# Fitting a minibinder to a helical face of an FkbM domain protein

A tryptophan sits amid the helices of this binding site, offering both a broad aromatic surface and a hydrogen bond donor. It belongs to the target, a methyltransferase FkbM domain-containing protein from Cyanophyceae, paired here with a 70-residue minibinder. All structures and outcomes below come from computation, with nothing measured at the bench.

Target sequence: MFDSFVIVIKIKFVITSFLRTWRFILNHPLASRNLPEAIKLWFKWQVGSRILKMPVVVPFVGDSQLVAELGMTGATGNIYTGLHEFTDMAFCLHLLRVGDLFVDVGANIGSYTVLSSKVVGANSLAIEPVPTTYKRLRRNIDLNDISSLVDSRCCAAGKNHGSIKFSSDMDTTNQVVGADYKGNSIEVPVESLDYILEKLQPTLIKIDVEGFEPEVIEGSRKILTSDCLLAVLLETVDPSIEKTLRESGFQPGNYDPFKRELKTSAHNHLSNNYLWIRNLSKVEDRCKTAPQYQVLGVDF

Starting binder: MKIIKVKVINKNKEARKLYKELYLEVAEDTFKAVNGNADLAYELVKEFAEFLEQFQGEGDEDEFDIIFKD

This is the structural model for those sequences.
């Protein structure tokens, strides 16, 4: 009886996890346009990863590659959806050009940095605070032979110079924690984007720091007024962030990568991040004139 | 009309019930996601069923049909 109860609980957990991914693929803006291929790739990954039980180099976009392993949901999502965060990743591919600077704040394993520098050929500055994650970022930079285009920093972006404490025992996301956190943690250096980017001219900044966005924005007040900065992507927005972005001349944007249309209305929440745009005519022109990409057999 | 014959094999009766519920939920979600395209839903759910059958062990067998109507 006890063994049967434990088996049922394990089955319920597997079922819940499987349904989550199945629904994710079915409703994904890119994968939903080629579900037979996406589903086949997901099943190949499920079987292959369990047989090999090791990190695997997988194709990404064009000639680019990523290292994937079990427990890296962002990297593994790219395998079977093509572009895990399709709308925002496609926007990066359509906006950026050779000679531009992309700033990847919270770079994680570097999926966006690889798109920017390997696929487009732009320069990138990748900022990742957690040393173990930073090593995975460096590995993907080296794997794609983009070290000459990418400057990488093992630090957090924040309001001021200093240090902060990060959780280090979470598989899916590490985040800023207080002094009373009971799990494993590390202390990491912090610098403001205004300091890091003082003599640089970014075209696009992406900020995905798991709730630390207000501190990052507060340290970015000068760089947000840079004439070269066309867009900002943010995972989280609050009223103080919105006020700062609007005061810097940004407005909300919603991008359709298939139509290459940009609408400057309130965010529609159809993408993973919040897009903020300055210089609408230039952004629209870049998106309309960008190369066509093919991922998962789908053009955009 | 498209029909998928499904076998669920497990020693535990409650586990077989949970797998049947999974198959039915997958079928419904898939049919909705493809806007009622029965041929595409059949293709996708058949791949799912073949994938899960690779991991079935020994035990009692329950059978049922998944039916997609045009």
């Amino acid at each position: 009886m006890f063994d049967s109860f434990v088996i049922v609980i394990k089955i319920k957990f597997v079922i819940t996890s499987f349904l989550r991914t199945w629904r994710f693929i079915l409703n994904h803006p890119l994968a939903s346009r080629n579900l037979p291929e996406a589903i086949k790739l997901w099943f190949k990954w499920q079987v292959g990863s369990r047989i090999l039980k090791m990190p695997v180099v997988v194709p990404f976009v064009g000639d680019s590659q990523l290292v994937a392993e079990l427990g890296m949901t962002g990297a593994t999502g790219n395998i079977y959806t093509g572009l895990h965060e399709f709308t925002d990743m496609a926007f990066c591919l359509h906006l950026l050009r050779v000679g531009d600077l992309f700033v990847d704040v919270g770079a994680n394993i570097g999926s966006y940095t690889v798109l920017s520098s390997k696929v487009v050929g732009a320069n990138s500055l990748a900022i990742e605070p957690v040393p173990t994650t930073y090593k995975r970022l460096r590995r993907n930079i080296d794997l794609n032979d983009i070290s000459s285009l990418v400057d990488s920093r093992c630090c957090a972006a924040g309001k001021n110079h200093g240090s902060i404490k990060f959780s280090s025992d979470m598989d899916t996301t590490n985040q800023v924690v207080g002094a009373d956190y009971k799990g494993n943690s590390i202390e990491v250096p912090v610098e403001s984007l205004d300091y890091i980017l003082e003599k640089l001219q970014p075209t696009l900044i992406k900020i995905d720091v798991e709730g630390f966005e207000p501190e990052v924005i507060e340290g970015s007040r000068k760089i947000l007024t840079s004439d070269c900065l066309l867009a900002v992507l943010l995972e989280t927005v609050d009223p103080s962030i919105e006020k700062t972005l609007r005061e810097s001349g940004f407005q909300p944007g919603n991008y359709d990568p298939f139509k290459r249309e940009l609408k400057t209305s309130a965010h529609n929440h159809l993408s993973n991040n919040y897009l903020w745009i300055r210089n609408l005519s230039k952004v629209e022109d870049r998106c309309k004139t960008a190369p066509q990409y093919q991922v998962l057999g789908v053009d955009f | 009309m498209k029909i998928i014959k499904v076998k669920v094999i497990n020693k535990n009766k409650e586990a077989r019930k949970l797998y049947k519920e999974l198959y039915l939920e997958v079928a419904e979600d898939t049919f909705k996601a493809v806007n009622g395209n029965a041929d595409l839903a059949y293709e996708l759910v058949k791949e799912f069923a073949e994938f899960l059958e690779q991991f079935q062990g020994e035990g009692d067998e329950d059978e049922f049909d998944i039916i997609f109507k045009d």

The binder presents two helices. Helix 1 runs along the target from Val8 to Leu26, while helix 2 meets target Phe18, Trp22 and the stretch from Leu35 to Gln46. Each candidate is built from, and compared with, the best design so far: the incumbent.

## Along helix 1

The first candidate carries A15V, and it is predicted to outperform the starting design by a wide margin. Binder Ala15 only grazes target Ile11, whereas valine settles against it. Binder Leu22 also picks up target Phe18. The extra methyl groups probably fill a gap beside a nonpolar side chain, burying more greasy surface. A15V is carried forward.

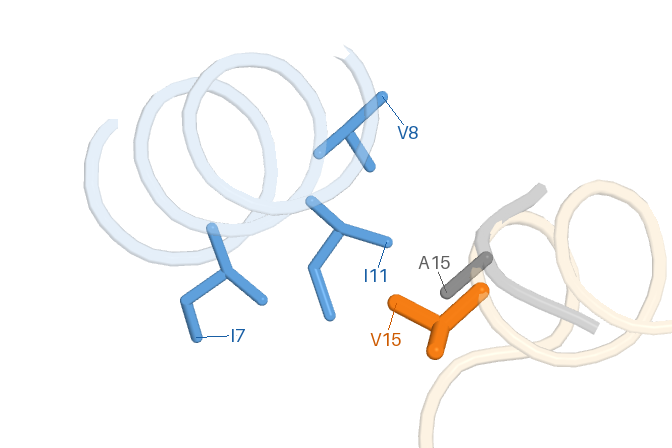
A15V beside target Ile7, Val8 and Ile11, with the old side chain in gray, the new one in orange and target residues in blue. The close-ups each come from a single predicted structure, whose polar contacts are dashed; some don't hold up in repeat predictions, and the text doesn't count them.

For L18E, the computed verdict is strongly detrimental. Binder Leu18 lies against target Ile11 and Lys12, but with glutamate there, no reliable bound arrangement emerges. Although an acid could in principle pair with the lysine, the cost of pulling its charge out of water beside Ile11 likely dominates. Leucine stays.

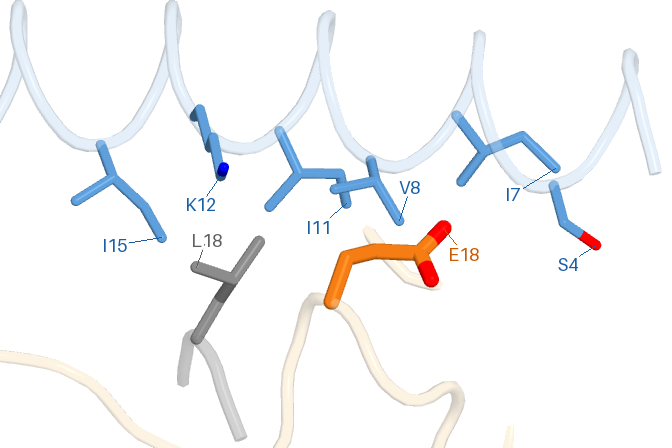
L18E laid onto the incumbent's pose, near target Val8, Ile11, Lys12 and Ile15.

Where L22F is made, predicted affinity falls steeply. Binder Leu22 nestles among target Ile15, Phe18 and Leu19, and the phenylalanine candidate cannot be placed with confidence. Both side chains are hydrophobic, which suggests that the rigid ring is the wrong size or shape for this space.

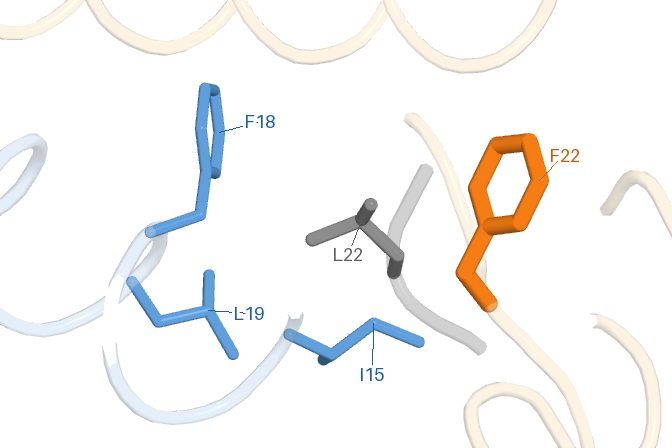
L22F overlaid on the incumbent's pose, with target Ile15, Phe18 and Leu19.

At the same position, L22I is modelled as a sharply affinity-reducing change. Leucine's fit against target Ile15, Phe18 and Leu19 gives way to an uncertain complex. Isoleucine matches leucine in volume but branches next to the backbone, so shape appears to matter here as well as size. The binder keeps Leu22.

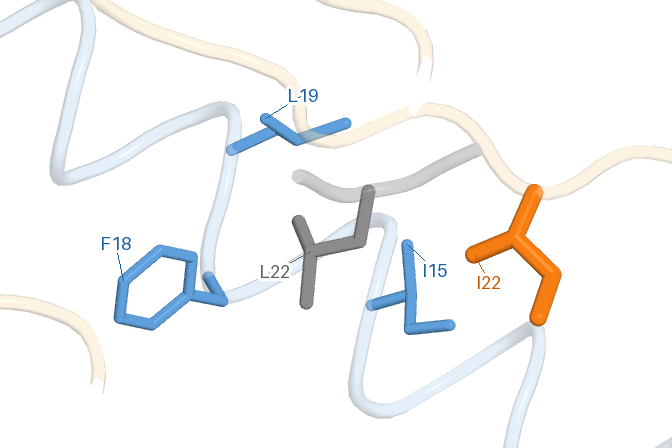
L22I superimposed on the incumbent's pose, among target Ile15, Phe18 and Leu19.

For the binder carrying L18R, predicted association is heavily disfavored relative to the incumbent. The replacement removes the leucine that covers target Ile11 and Lys12, and no convincing binding mode remains. Arginine would bring a positive charge close to the lysine, but since glutamate also fares badly, lost hydrophobic packing is the simpler explanation.

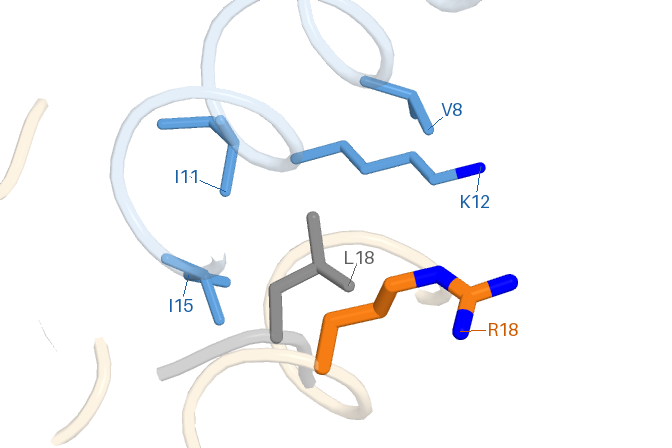
L18R with target Val8, Ile11, Lys12 and Ile15.

Compared with the incumbent, a candidate combining E25G and D29L shows a large loss of computed affinity. Binder Glu25 and Asp29 both form salt bridges with target Arg23, and Glu25 also rests on target Leu19. Without them, the binder's placement is unresolved. Losing both acids may be responsible, as may glycine's tendency to loosen a helix, but the two replacements cannot be judged separately. Neither is kept.

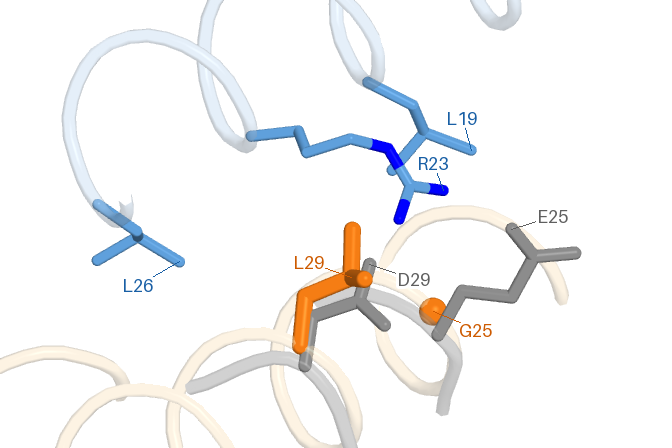
D29L and E25G opposite target Leu19, Arg23 and Leu26.

## The loop and the start of helix 1

If N12R goes ahead, the incumbent is expected to remain the better binder. Asn12, in a binder loop, skims target Ser4 and Val8, while arginine leans on Ser4 and hydrogen bonds to it. Other contacts appear too, including binder Leu52 with target Phe18, but binder Leu22 and Phe48 both lose touch with that ring. The gain at the edge may come at the expense of more valuable central packing.

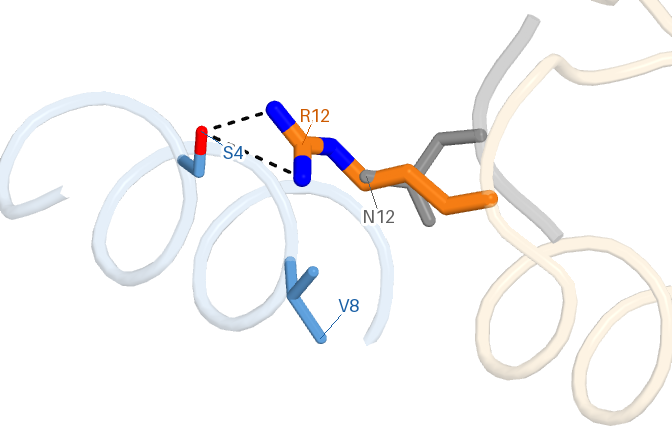
N12R alongside target Ser4 and Val8.

The predicted verdict on Y19Q is severely detrimental. Binder Tyr19 only brushes target Ile11 and Ile15, and glutamine retains a faint touch on Ile15, so the direct contacts hardly explain so large an effect. Elsewhere, binder Thr30 gains target Leu26, while binder Leu22 loses target Phe18 and binder Glu47 loses target Phe43. The tyrosine, which stays, may help hold the binder's helices in position.

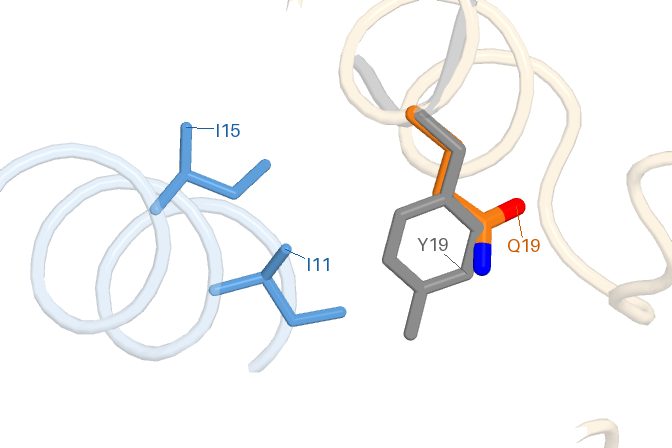
Y19Q next to target Ile11 and Ile15.

## Along helix 2

With L44T, modelled affinity drops. Binder Leu44 sits against target Leu35 and Pro36, whereas threonine meets target Trp22 and Leu35. Binder Thr30 gains target Leu26, but binder Glu47 and Phe51 let go of target Phe43 and Gln46, respectively. A hydroxyl group is probably a poor match for these nonpolar surroundings, and the incumbent stands.

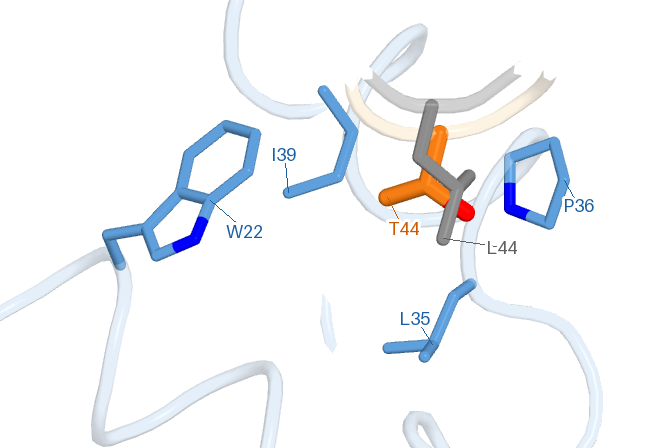
L44T among target Trp22, Leu35, Pro36 and Ile39.

Together, L40Q and F48R are predicted to be a strongly affinity-reducing change. In the incumbent, binder Leu40 covers target Pro36, and binder Phe48 joins an aromatic cluster of target Phe18, Trp22 and Phe43. The candidate has no well-defined position on the target. Burying a charge among those rings is a plausible cause, although L40Q may contribute.

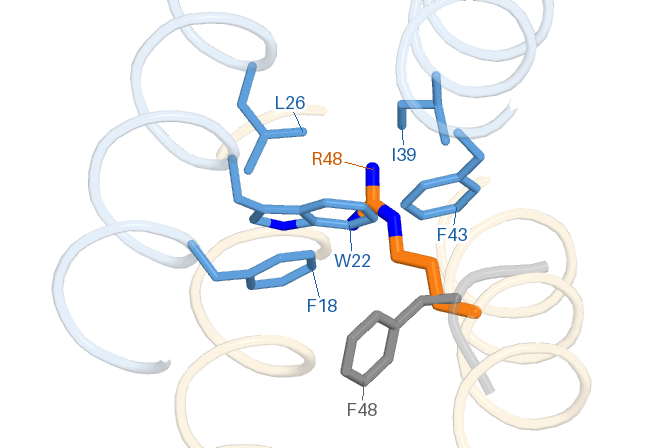
F48R laid onto the incumbent's pose, facing target Phe18, Trp22 and Phe43.

For the binder carrying L44R and F51V, computed association is far less favorable than for the incumbent. Binder Leu44 normally contacts target Leu35 and Pro36, and binder Phe51 contacts target Phe43 and Gln46. With both replaced, no dependable complex is found. One replacement adds charge to a greasy patch and the other removes a broad ring, so either could be costly.

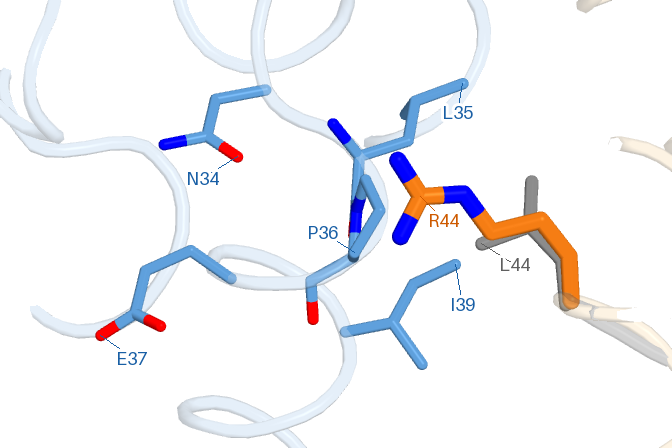
L44R overlaid on the incumbent's pose, near target Leu35, Pro36, Glu37 and Ile39.

Against the incumbent, F48Y shows a major loss of predicted affinity. Just one added hydroxyl turns a binder seated on target Phe18, Trp22 and Phe43 into one that cannot be reliably positioned. The cluster seems to lack either room or a hydrogen bonding partner for a polar tip, a reading that also fits the candidate containing F48R.

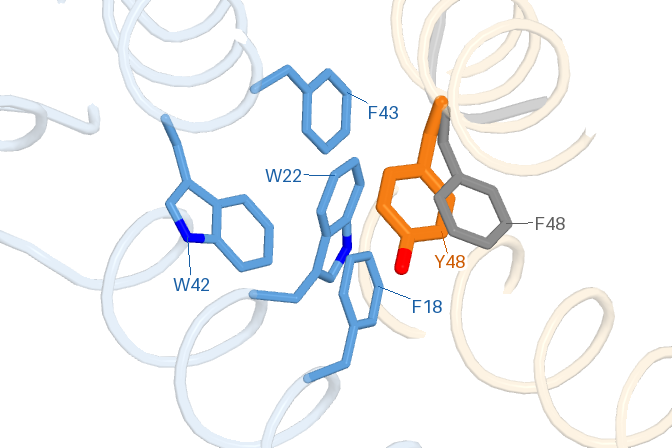
F48Y superimposed on the incumbent's pose, with target Phe18, Trp22, Trp42 and Phe43.

If E47L is made, the incumbent is predicted to be outperformed. Binder Glu47 lies against target Phe43, while leucine engages target Ile39 and Lys40 instead. Binder Phe55 also reaches target Arg50. Leucine likely suits the isoleucine and the hydrocarbon stem of the lysine, and it spares the interface a partly buried charge. This candidate becomes the incumbent, carrying A15V and E47L.

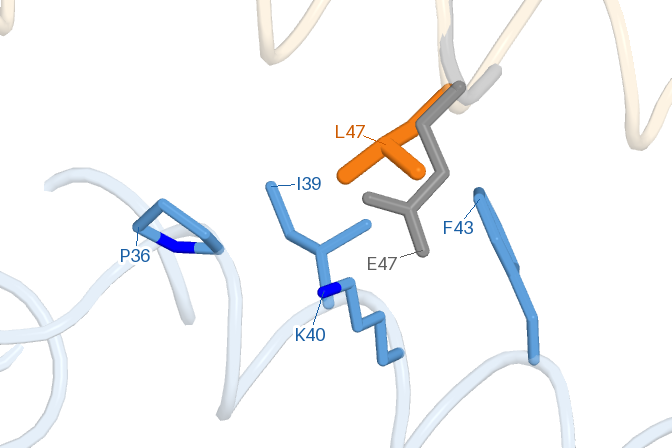
E47L beside target Pro36, Ile39, Lys40 and Phe43.

For F51Y, the computed verdict is essentially neutral. Tyrosine preserves binder Phe51's contacts with target Phe18, Phe43 and Gln46, adding packing against target Val47 and a hydrogen bond to target Arg50. The hydroxyl finds a partner here, but that bond may only repay the cost of leaving water. The incumbent retains Phe51.

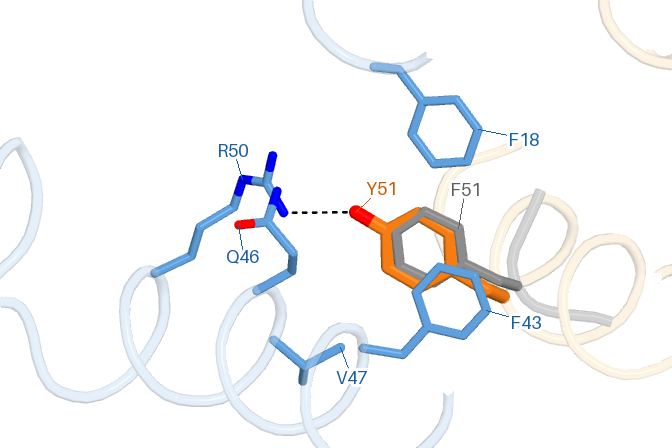
F51Y with target Phe18, Phe43, Gln46, Val47 and Arg50.

## Across the two-helix face

Where L18S is made, expected affinity plunges. In the current incumbent, binder Leu18 rests against target Lys12, and the serine candidate finds no credible seat on the target. A small, uncharged polar residue thus fares poorly just as both charged ones do, supporting the idea that this position needs nonpolar bulk.

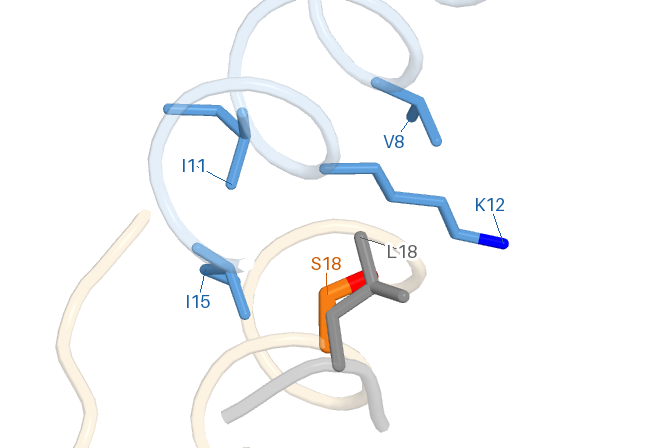
L18S near target Val8, Ile11, Lys12 and Ile15.

Pairing L18R with A33L is modelled as a change that greatly reduces affinity. Binder Leu18 and Ala33 touch target Lys12 and Leu26, respectively, and replacing both leaves the bound geometry in doubt. L18R alone is very damaging in an earlier incumbent and could account for this result, so little can be concluded about A33L. Both are set aside.

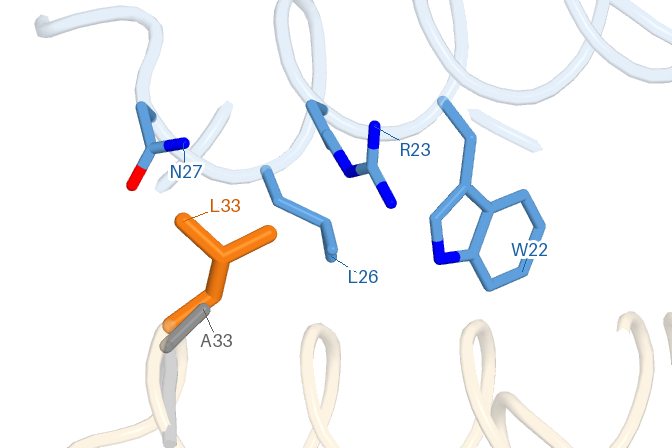
A33L laid onto the incumbent's pose, beside target Trp22, Arg23, Leu26 and Asn27.

For the binder carrying E25Q and L44V, predicted association is favored over the incumbent. Binder Gln25 still rests on target Leu19 but gives up the salt bridge to target Arg23. Binder Val44 keeps target Leu35 and Pro36 and trades target Ile39 for Trp22. Binder Thr30 and Leu47 gain target Leu26 and Pro36, respectively, while binder Phe51 and Phe55 lose target Phe18 and Arg50.

Valine resembles threonine in shape but has no hydroxyl, so it may reach the tryptophan without a polar penalty. Neither replacement is tested alone, however, so the credit belongs to the pair. Both are carried forward.

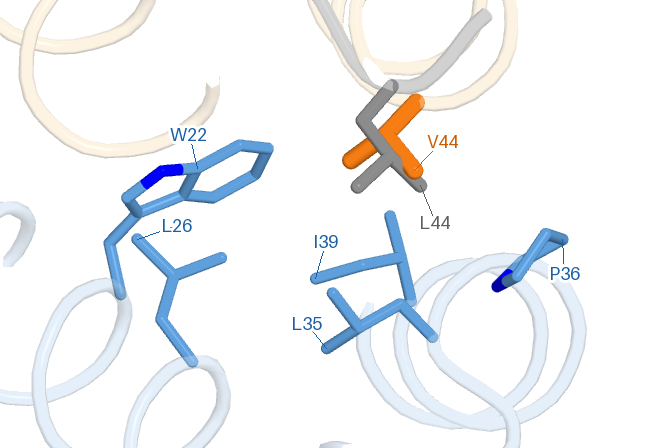
L44V among target Trp22, Leu26, Leu35, Pro36 and Ile39.

## The whole interface

The best design of the series combines A15V, E25Q, L44V and E47L. Its interface is confidently modelled, and it is predicted to bind far better than the start.

Final binder: MKIIKVKVINKNKEVRKLYKELYLQVAEDTFKAVNGNADLAYEVVKLFAEFLEQFQGEGDEDEFDIIFKD

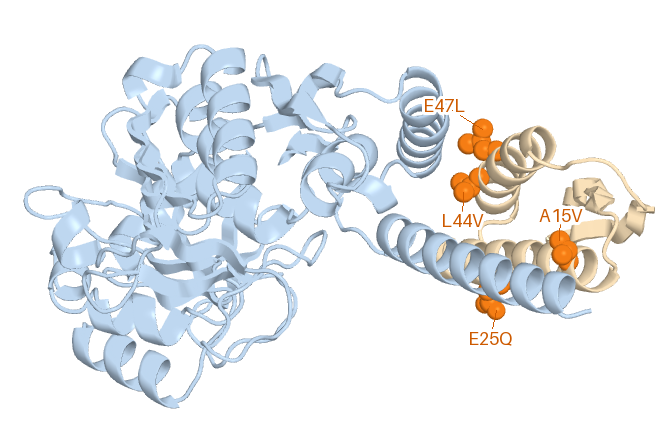
The final complex, with the target in pale blue, the binder in pale orange and side chains that differ from the start as orange spheres.

On helix 1, the predictions favor closely fitted hydrophobic side chains: valine at binder position 15 against target Ile11, leucine at 18 against target Ile11 and Lys12, and leucine at 22 among target Ile15, Phe18 and Leu19. They also favor keeping binder Tyr19, despite its light contact. The best design retains a salt bridge from binder Asp29 to target Arg23 and a hydrogen bond from binder Thr30 to target Trp22, while binder position 25 can be neutral, at least alongside Val44.

On helix 2, they favor phenylalanine at binder position 48 within the target's aromatic cluster, a nonpolar residue at 44 beside target Leu35 and Pro36, and leucine at 47 against target Ile39 and Lys40. Binder position 51 accepts either phenylalanine or tyrosine.

The binder replacements to avoid, by these predictions, are charged or small polar residues at 18, phenylalanine or isoleucine at 22, threonine at 44, tyrosine at 48 and arginine at 12. Across this site, they reward a snug nonpolar fit more than an added hydrogen bond.